User: How can a nanobody cover a patch where exposed aromatic and aliphatic side chains sit among acids and amides? Burying the oily groups is favorable, but their polar neighbors need partners if they lose water. The target is a bacterial response regulator receiver protein.

Target sequence: MEVMPKQILIVDDSEMTRRLISTAVRTLGDIEYEEAKDGFEAIQKLATKAFDLLFVDINMPNINGLELIDYCKQSEQYYKIPIVIISTEDSLKDQAKGLELGAAEFLLKPIQLNRLIDVIKTTFGK

Starting nanobody: EVQLVESGGGLVQPGGSLTLSCAASGSGFTIKMMAWYRQAPGKKRELVAGISSDDRTFYMDSVKGRFTISRDNAKNSVYLQMNSLRAEDTAVYYCAALVRRRDEPFLVFQYWGQGTLVTVSS

This is the structural model for those sequences.
């Protein structure tokens, strides 16, 4: 099997949040990413290529973050993909449920760039 | 419990058209997304097209421009209009629904129909 660049899917309805995460990805180099504005777009993206890490915002319209995490973790194709939850303080109950559903970690908004870089490095062993 | 019943499969010549239907029944759930999958002989089941509860759609590249997914809220039904059919479209087509049940607000459940065979052959 050829060694391929790592692939990240960024799922958040906020353009500003997606831009912050993609900036962290670009800072590390040699990592590719795709964006999705909600769980529906995320499911489409998941079907088109393999991903090595998902960032998932909980508070999204139609197929929200918790529903997406559960969808991935019930799937034979996706259950091994690490998922990092992105949330606000107002979502603490939902954060706990996301971890119970199998998410690897959560990040609180407003997200610091250095924290994003550290999470990505830890996930990929960099 | 959600039940899905597909219909509309059959034999069709290359270049022909076919419409698949899927009716969802049951109570105590909210449908988040309906989709069509297909499984050709000897291959894994693959996603073909999807439609959200707010009528956004997507299509895999292999069918984009030829297939149209739509739904009828009143009948709890989803349709797949397949045009310009090719031999490679031969497969068992499955309707799927991703639902949230009222009694499990954080979980989604994926339900499948029994499948309907589409054969494209001259």
């Amino acid at each position: 099997m050829e060694v391929m660049p790592k692939q990240i899917l960024i799922v958040d309805d906020s353009e500003m949040t997606r831009r912050l995460i993609s900036t962290a990805v670009r800072t590390l180099g040699d990592i590719e990413y795709e964006e999705a504005k909600d769980g529906f777009e995320a499911i489409q993206k998941l079907a088109t290529k393999a991903f090595d890490l998902l960032f998932v915002d909980i508070n999204m319209p139609n197929i929200n973050g918790l529903e997406l995490i559960d969808y991935c973790k019930q799937s034979e194709q996706y259950y091994k993909i690490p998922i990092v939850i992105i949330s606000t303080e107002d979502s603490l109950k939902d954060q706990a449920k996301g971890l119970e559903l199998g998410a690897a970690e959560f990040l609180l908004k407003p997200i610091q760039l250095n924290r994003l870089i550290d999470v990505i490095k830890t996930t990929f062993g960099k | 419990e959600v039940q899905l019943v597909e219909s509309g499969g059959g034999l069709v010549q290359p270049g022909g058209s076919l419409t698949l239907s899927c009716a969802a029944s049951g109570s105590g759930f909210t449908i988040k997304m309906m989709a069509w999958y297909r499984q050709a002989p000897g291959k894994k089941r693959e996603l073909v097209a999807g439609i959200s509860s707010d009528d956004r759609t997507f299509y895999m590249d292999s069918v984009k421009g030829r297939f149209t997914i739509s739904r009828d809220n009143a009948k709890n039904s989803v349709y797949l209009q397949m045009n310009s059919l090719r031999a490679e479209d031969t497969a068992v087509y499955y309707c799927a629904a991703l639902v949230r049940r009222r009694d499990e607000p954080f979980l989604v459940f994926q339900y499948w129909g029994q499948g309907t065979l589409v054969t494209v052959s001259s």

Model: All structures and binding effects here are computed, not measured. Numbering is sequential along each chain rather than by antibody convention.

At the start, the binder's Met33 in CDR1 and Ser52 and Phe58 in CDR2 surround target Phe40, while Leu98 and Val108 in CDR3 meet target Tyr71. Binder Lys32 and Arg100 form salt bridges with target Glu67, and binder Arg56 forms one with target Asp38. Each variant is compared with the incumbent, the best design so far.

User: What does histidine in place of Leu98 do?

Model: The variant is far less likely to bind, by the model, and is dropped. Leucine rests against target Tyr71, whereas the histidine variant has no reliable bound arrangement. A polar ring may be a poor substitute in that hydrophobic contact.

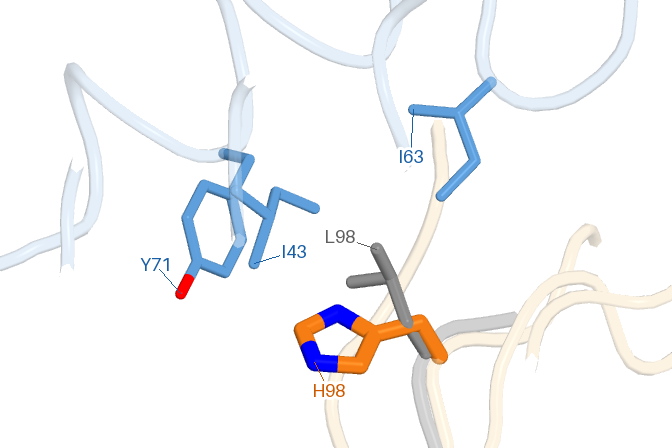
Histidine (orange) in place of Leu98 (gray), overlaid on the earlier pose, with target Ile43, Ile63 and Tyr71 in blue. The close-ups each come from a single predicted structure, whose polar contacts are dashed; a bond that most other predictions lack is treated as absent in the text.

User: And asparagine in place of Phe58?

Model: It ranks better and becomes the incumbent. Asparagine keeps the contacts with target Phe40 and Gln44, and the backbone of binder Tyr59 gains a hydrogen bond to that glutamine. The smaller side chain may let the strand settle closer. Elsewhere, binder Lys32, Met60 and Phe106 lose their packing against target Ile63, Thr48 and Leu66, respectively.

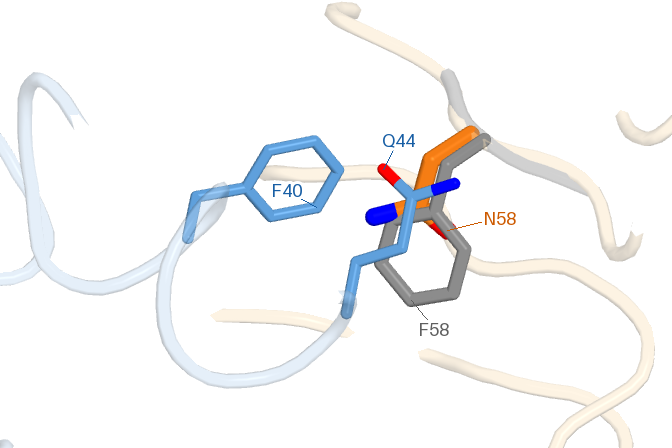
Asparagine in place of Phe58, with target Phe40 and Gln44.

User: What about alanine in place of Ser52?

Model: It is predicted to be harmless, but brings no gain, so serine stays. Both residues lie against target Phe40, suggesting that the hydroxyl adds little.

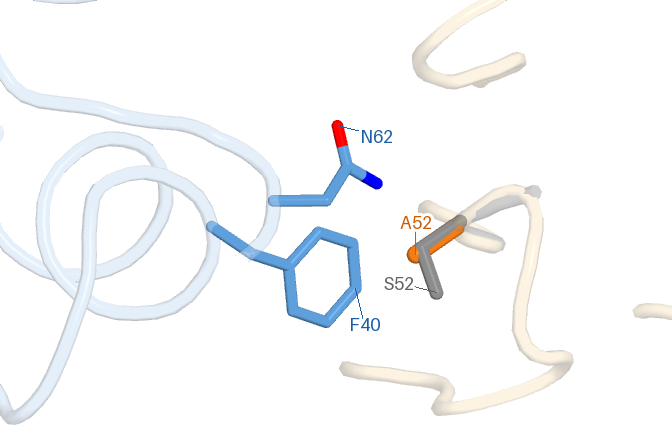
Alanine in place of Ser52, with target Phe40 and Asn62.

User: Valine in place of Lys32?

Model: The predicted effect is strongly negative, and lysine stays. In the incumbent it hydrogen-bonds to target Asn62 and pairs with target Glu67. With valine, the binder cannot be placed confidently. This short, branched side chain probably gives up both polar contacts without reaching anything that compensates.

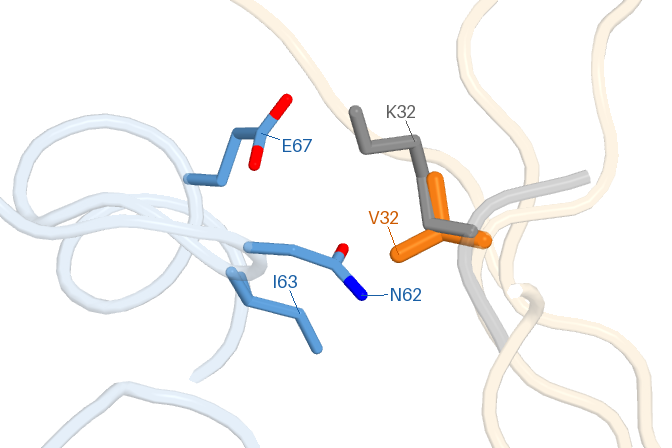
Valine in place of Lys32, with target Asn62, Ile63 and Glu67.

User: How about serine in place of Arg56, tyrosine in place of Phe109 and proline in place of Gln110?

Model: This variant ranks far worse and is discarded, with no dependable pose. Arg56 pairs with target Asp38, lies against Phe40 and hydrogen-bonds to the Asn62 backbone, while the two CDR3 residues only graze target Gln74 and Tyr71. Losing arginine is a plausible cause, but proline could also distort CDR3, and the effects cannot be separated.

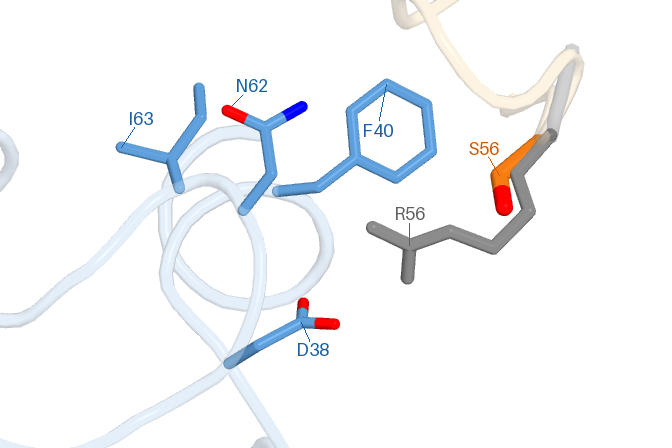
Serine in place of Arg56, overlaid on the earlier pose, with target Asp38, Phe40, Asn62 and Ile63.

User: Tyrosine in place of Gly50?

Model: It is predicted to be very harmful, so glycine remains. This CDR2 residue just brushes target Phe40, and no convincing complex emerges with tyrosine. There may be no room for a ring.

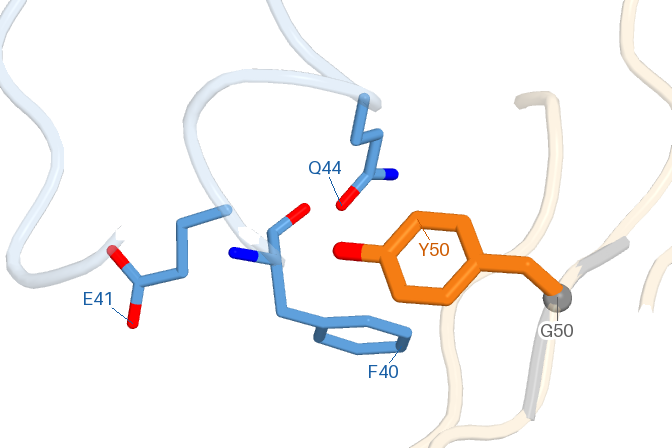
Tyrosine in place of Gly50, overlaid on the earlier pose, with target Phe40, Glu41 and Gln44.

User: What about leucine in place of Lys32, methionine in place of Asn58 and tyrosine in place of Arg101?

Model: This is expected to be a stronger binder, and all three mutations enter the incumbent. Leu32 trades lysine's polar contacts for hydrophobic packing against target Ile63, perhaps reaching where valine cannot. Met58 still meets target Phe40 and Gln44, and position 101 in CDR3 has no lasting contact before or after. Binder Phe106 regains target Leu66, while binder Tyr59 loses its hydrogen bond. This variant alone cannot assign the credit.

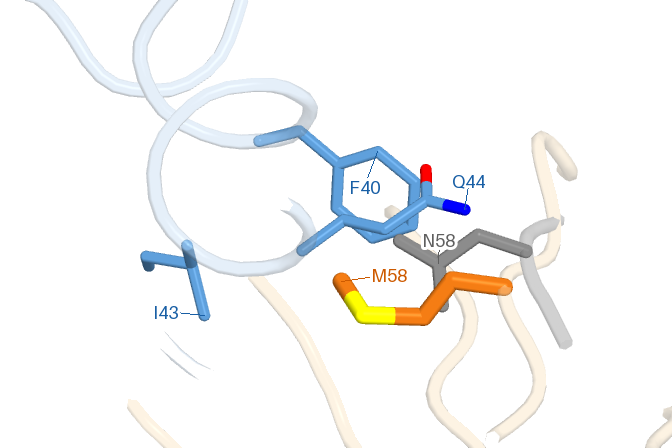
Methionine in place of Asn58, with target Phe40, Ile43 and Gln44.

User: Glycine in place of Asp54, tyrosine in place of Arg56 and arginine in place of Leu107?

Model: The predicted effect is neutral, and the incumbent stands. CDR2 loses Asp54's hydrogen bond to target Asn62 and Arg56's salt bridge to target Asp38, though Tyr56 lies against target Phe40 and Asn62. In CDR3, Arg107 pairs with target Asp70 and packs against Leu101, both of which leucine only skims. Gains and losses may cancel.

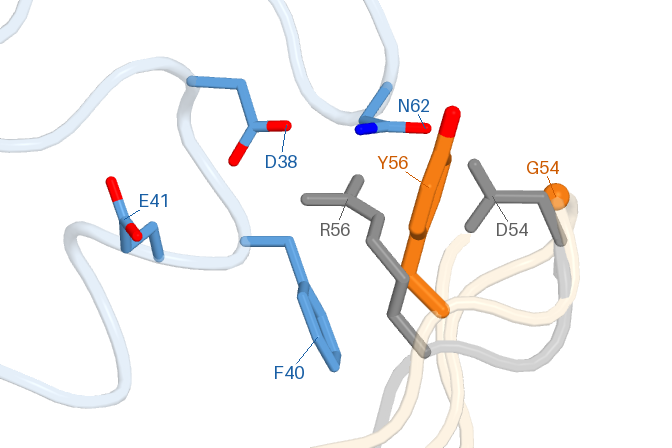
Tyrosine in place of Arg56 and glycine in place of Asp54, with target Asp38, Phe40, Glu41 and Asn62.

User: And lysine in place of Leu32, phenylalanine in place of Met58 and tyrosine in place of Phe109?

Model: The combination ranks worse and is not kept. Lys32 retains contact with target Ile63 and adds a salt bridge to Glu67, Phe58 keeps target Phe40 and Gln44, and position 109 still has no steady partner. These contacts do not explain the decline.

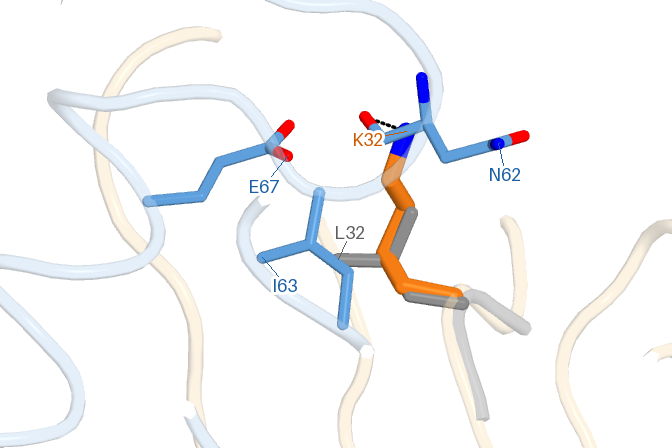
Lysine in place of Leu32, with target Asn62, Ile63 and Glu67.

User: Isoleucine in place of Thr30, alanine in place of Ser52 and asparagine in place of Phe106?

Model: The variant is about as likely to bind, by the model, so nothing carries forward. Position 30 in CDR1 makes no stable contact either way, and Ala52 keeps target Phe40. In CDR3, Phe106 meets target Leu66 and Lys97, whereas asparagine keeps only Leu66. Binder Met33 also loses target Ile63. Both losses seem tolerable in this combination.

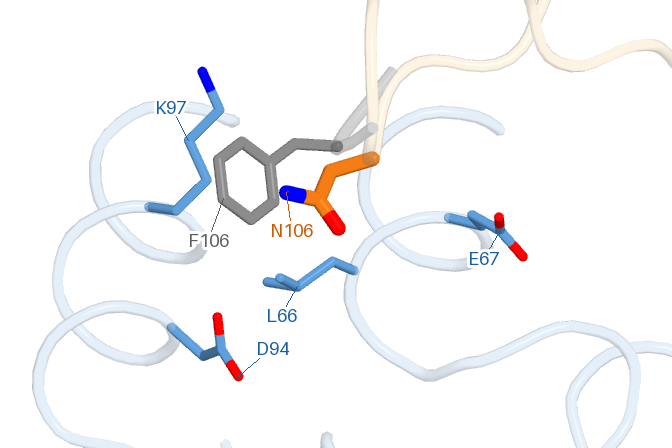
Asparagine in place of Phe106, with target Leu66, Glu67, Asp94 and Lys97.

User: What does lysine in place of Leu32 do alone?

Model: It is expected to give a weaker binder, so leucine stays. Lysine recovers the hydrogen bond to target Asn62 and the salt bridge to Glu67, but the packing against target Ile63 goes. This isolates a preference for leucine in the incumbent, possibly because those polar bonds do not repay the cost of stripping water from a charge.

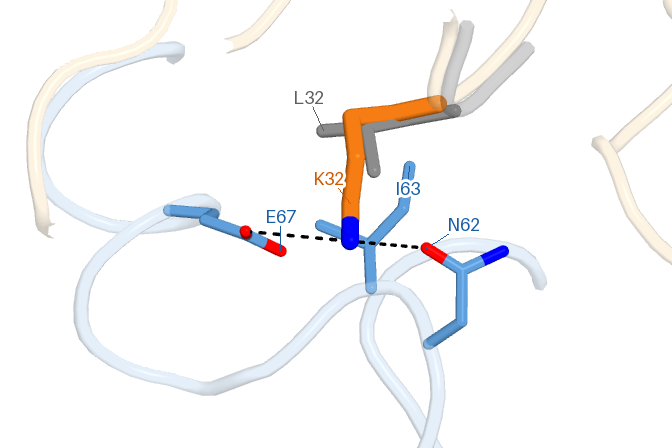
Lysine in place of Leu32, with target Asn62, Ile63 and Glu67.

User: Valine in place of Thr57?

Model: It ranks about the same and is not adopted. The two similarly shaped side chains make only glancing contact with target Phe40, so this CDR2 hydroxyl appears unimportant.

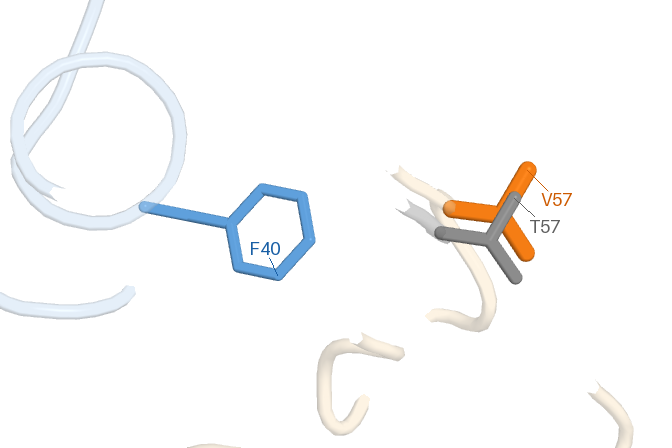
Valine in place of Thr57, with target Phe40.

User: How about leucine in place of Phe106?

Model: The variant is much less likely to bind, by the model, and is set aside. Leucine scarcely reaches target Leu66 and Lys97, where the ring sits closely. Lost packing is an incomplete explanation, though, since the variant with asparagine here loses some without penalty.

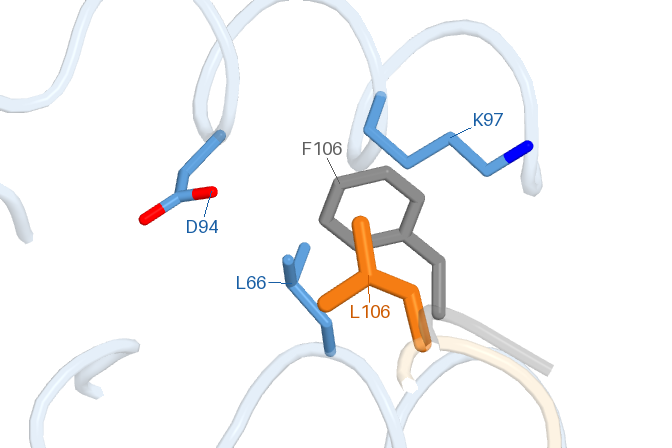
Leucine in place of Phe106, with target Leu66, Asp94 and Lys97.

User: Tyrosine in place of Leu32?

Model: The predicted effect is strongly negative, leaving the incumbent unchanged. Tyrosine keeps target Ile63 and adds packing and a hydrogen bond with Glu67. However, binder Met33 loses target Ile63, and binder Val108 loses target Tyr71. The bulky ring may push neighboring contacts apart.

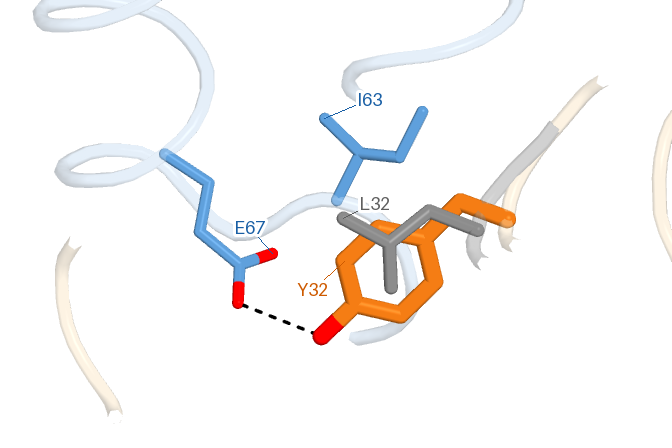
Tyrosine in place of Leu32, with target Ile63 and Glu67.

User: And leucine in place of Met58?

Model: It is predicted to be harmful, and methionine stays. Both touch target Phe40 and Gln44, but binder Leu32 now loses target Ile63. Leucine's shape may shift how the binder sits, where flexible methionine can adapt.

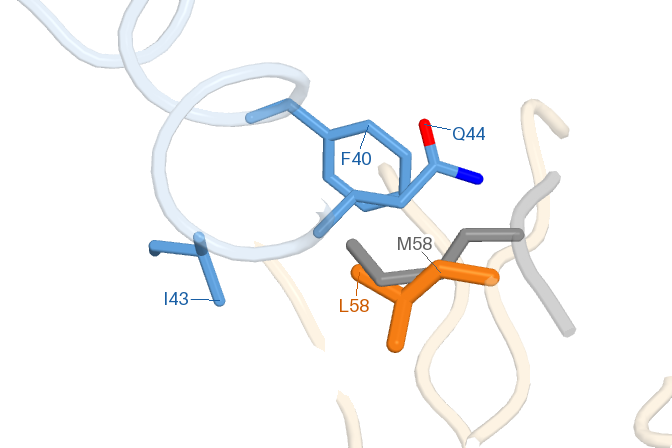
Leucine in place of Met58, with target Phe40, Ile43 and Gln44.

User: Phenylalanine in place of Ser52, tryptophan in place of Phe106 and leucine in place of Val108?

Model: The variant ranks level with the incumbent, which stays. Phe52 extends from target Phe40 to Ile43 and Gln44, and Trp106 keeps target Leu66 and Lys97. Leu108 retains target Glu67 and the backbone bond to Asp70 and gains Ile63, but loses the bond to Gln74 and the packing against Asp70 and Tyr71.

Binder Met33 loses target Phe40, Ile43 and Ile63. Meanwhile, binder Leu32 and Asp54 reach target Phe40, and the backbone of binder Thr57 bonds to target Gln44. The larger residues seem to rearrange the interface without improving it.

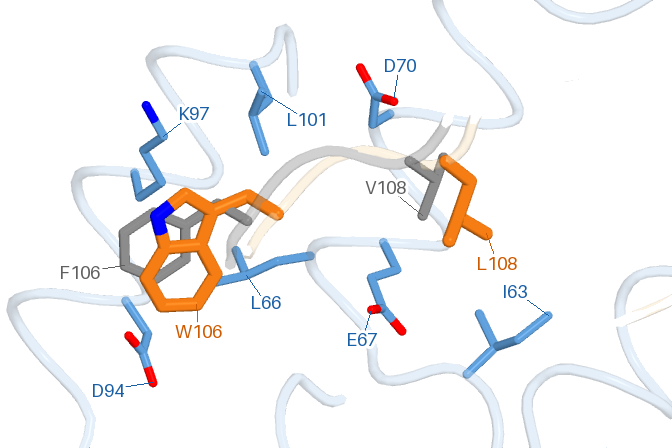
Tryptophan in place of Phe106 and leucine in place of Val108, with target Ile63, Leu66, Glu67, Asp70, Asp94, Lys97 and Leu101.

User: What about glycine in place of Phe106?

Model: It is predicted to be helpful and joins the incumbent. The ring's packing against target Leu66 and Lys97 gives way to faint contacts with target Leu66, Glu67, Asp70 and Leu101. These do not account for the gain, although glycine's backbone freedom might let CDR3 relax.

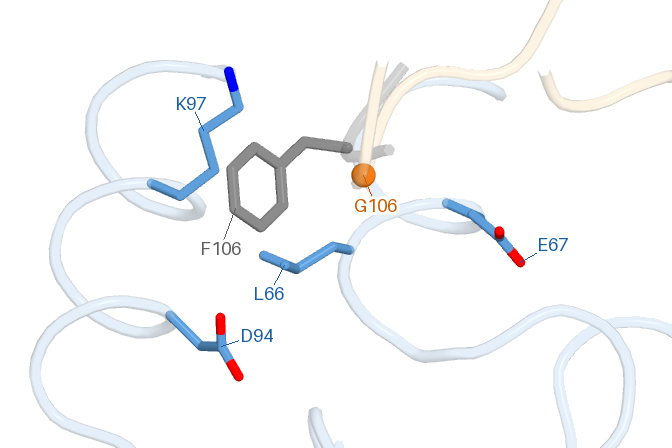
Glycine in place of Phe106, with target Leu66, Glu67, Asp94 and Lys97.

User: Which design is best overall?

Model: It is the one with leucine in place of Lys32, methionine in place of Phe58, tyrosine in place of Arg101 and glycine in place of Phe106. It ranks far better than the start, and its interface is predicted with confidence.

Final sequence: EVQLVESGGGLVQPGGSLTLSCAASGSGFTILMMAWYRQAPGKKRELVAGISSDDRTMYMDSVKGRFTISRDNAKNSVYLQMNSLRAEDTAVYYCAALVRYRDEPGLVFQYWGQGTLVTVSS

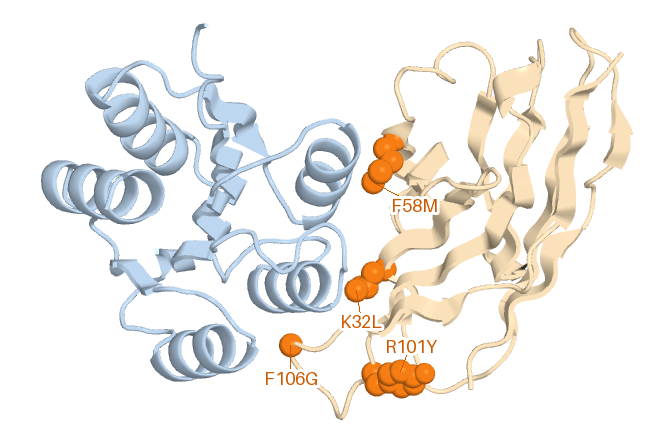
The whole final complex, with the target pale blue, the binder pale orange and side chains that differ from the start as orange spheres.

User: What does this target want from a binder?

Model: The predictions favor medium-sized hydrophobic side chains over the oily patch. Binder Leu32 covers target Ile63, binder Met33 and Met58 meet target Phe40 and Ile43, and binder Leu98 and Val108 meet target Tyr71. Polar partners complete the fit: binder Arg56 pairs with target Asp38 and Glu41, binder Arg100 pairs with target Glu67, and the backbone of binder Val108 bonds to target Asp70 and Gln74. The binder's Met33 and Arg100 are never mutated, and the effect of its Tyr101 is never isolated.

On the binder, the predictions favor leucine at 32 over lysine, valine or tyrosine, and methionine at 58 over leucine, with asparagine also ahead of phenylalanine there. Positions 52 and 57 tolerate conservative swaps, and glycine does best at 106. They argue against histidine at 98, tyrosine at 50, leucine at 106, and adding a polar bond at 32 at the expense of hydrophobic packing.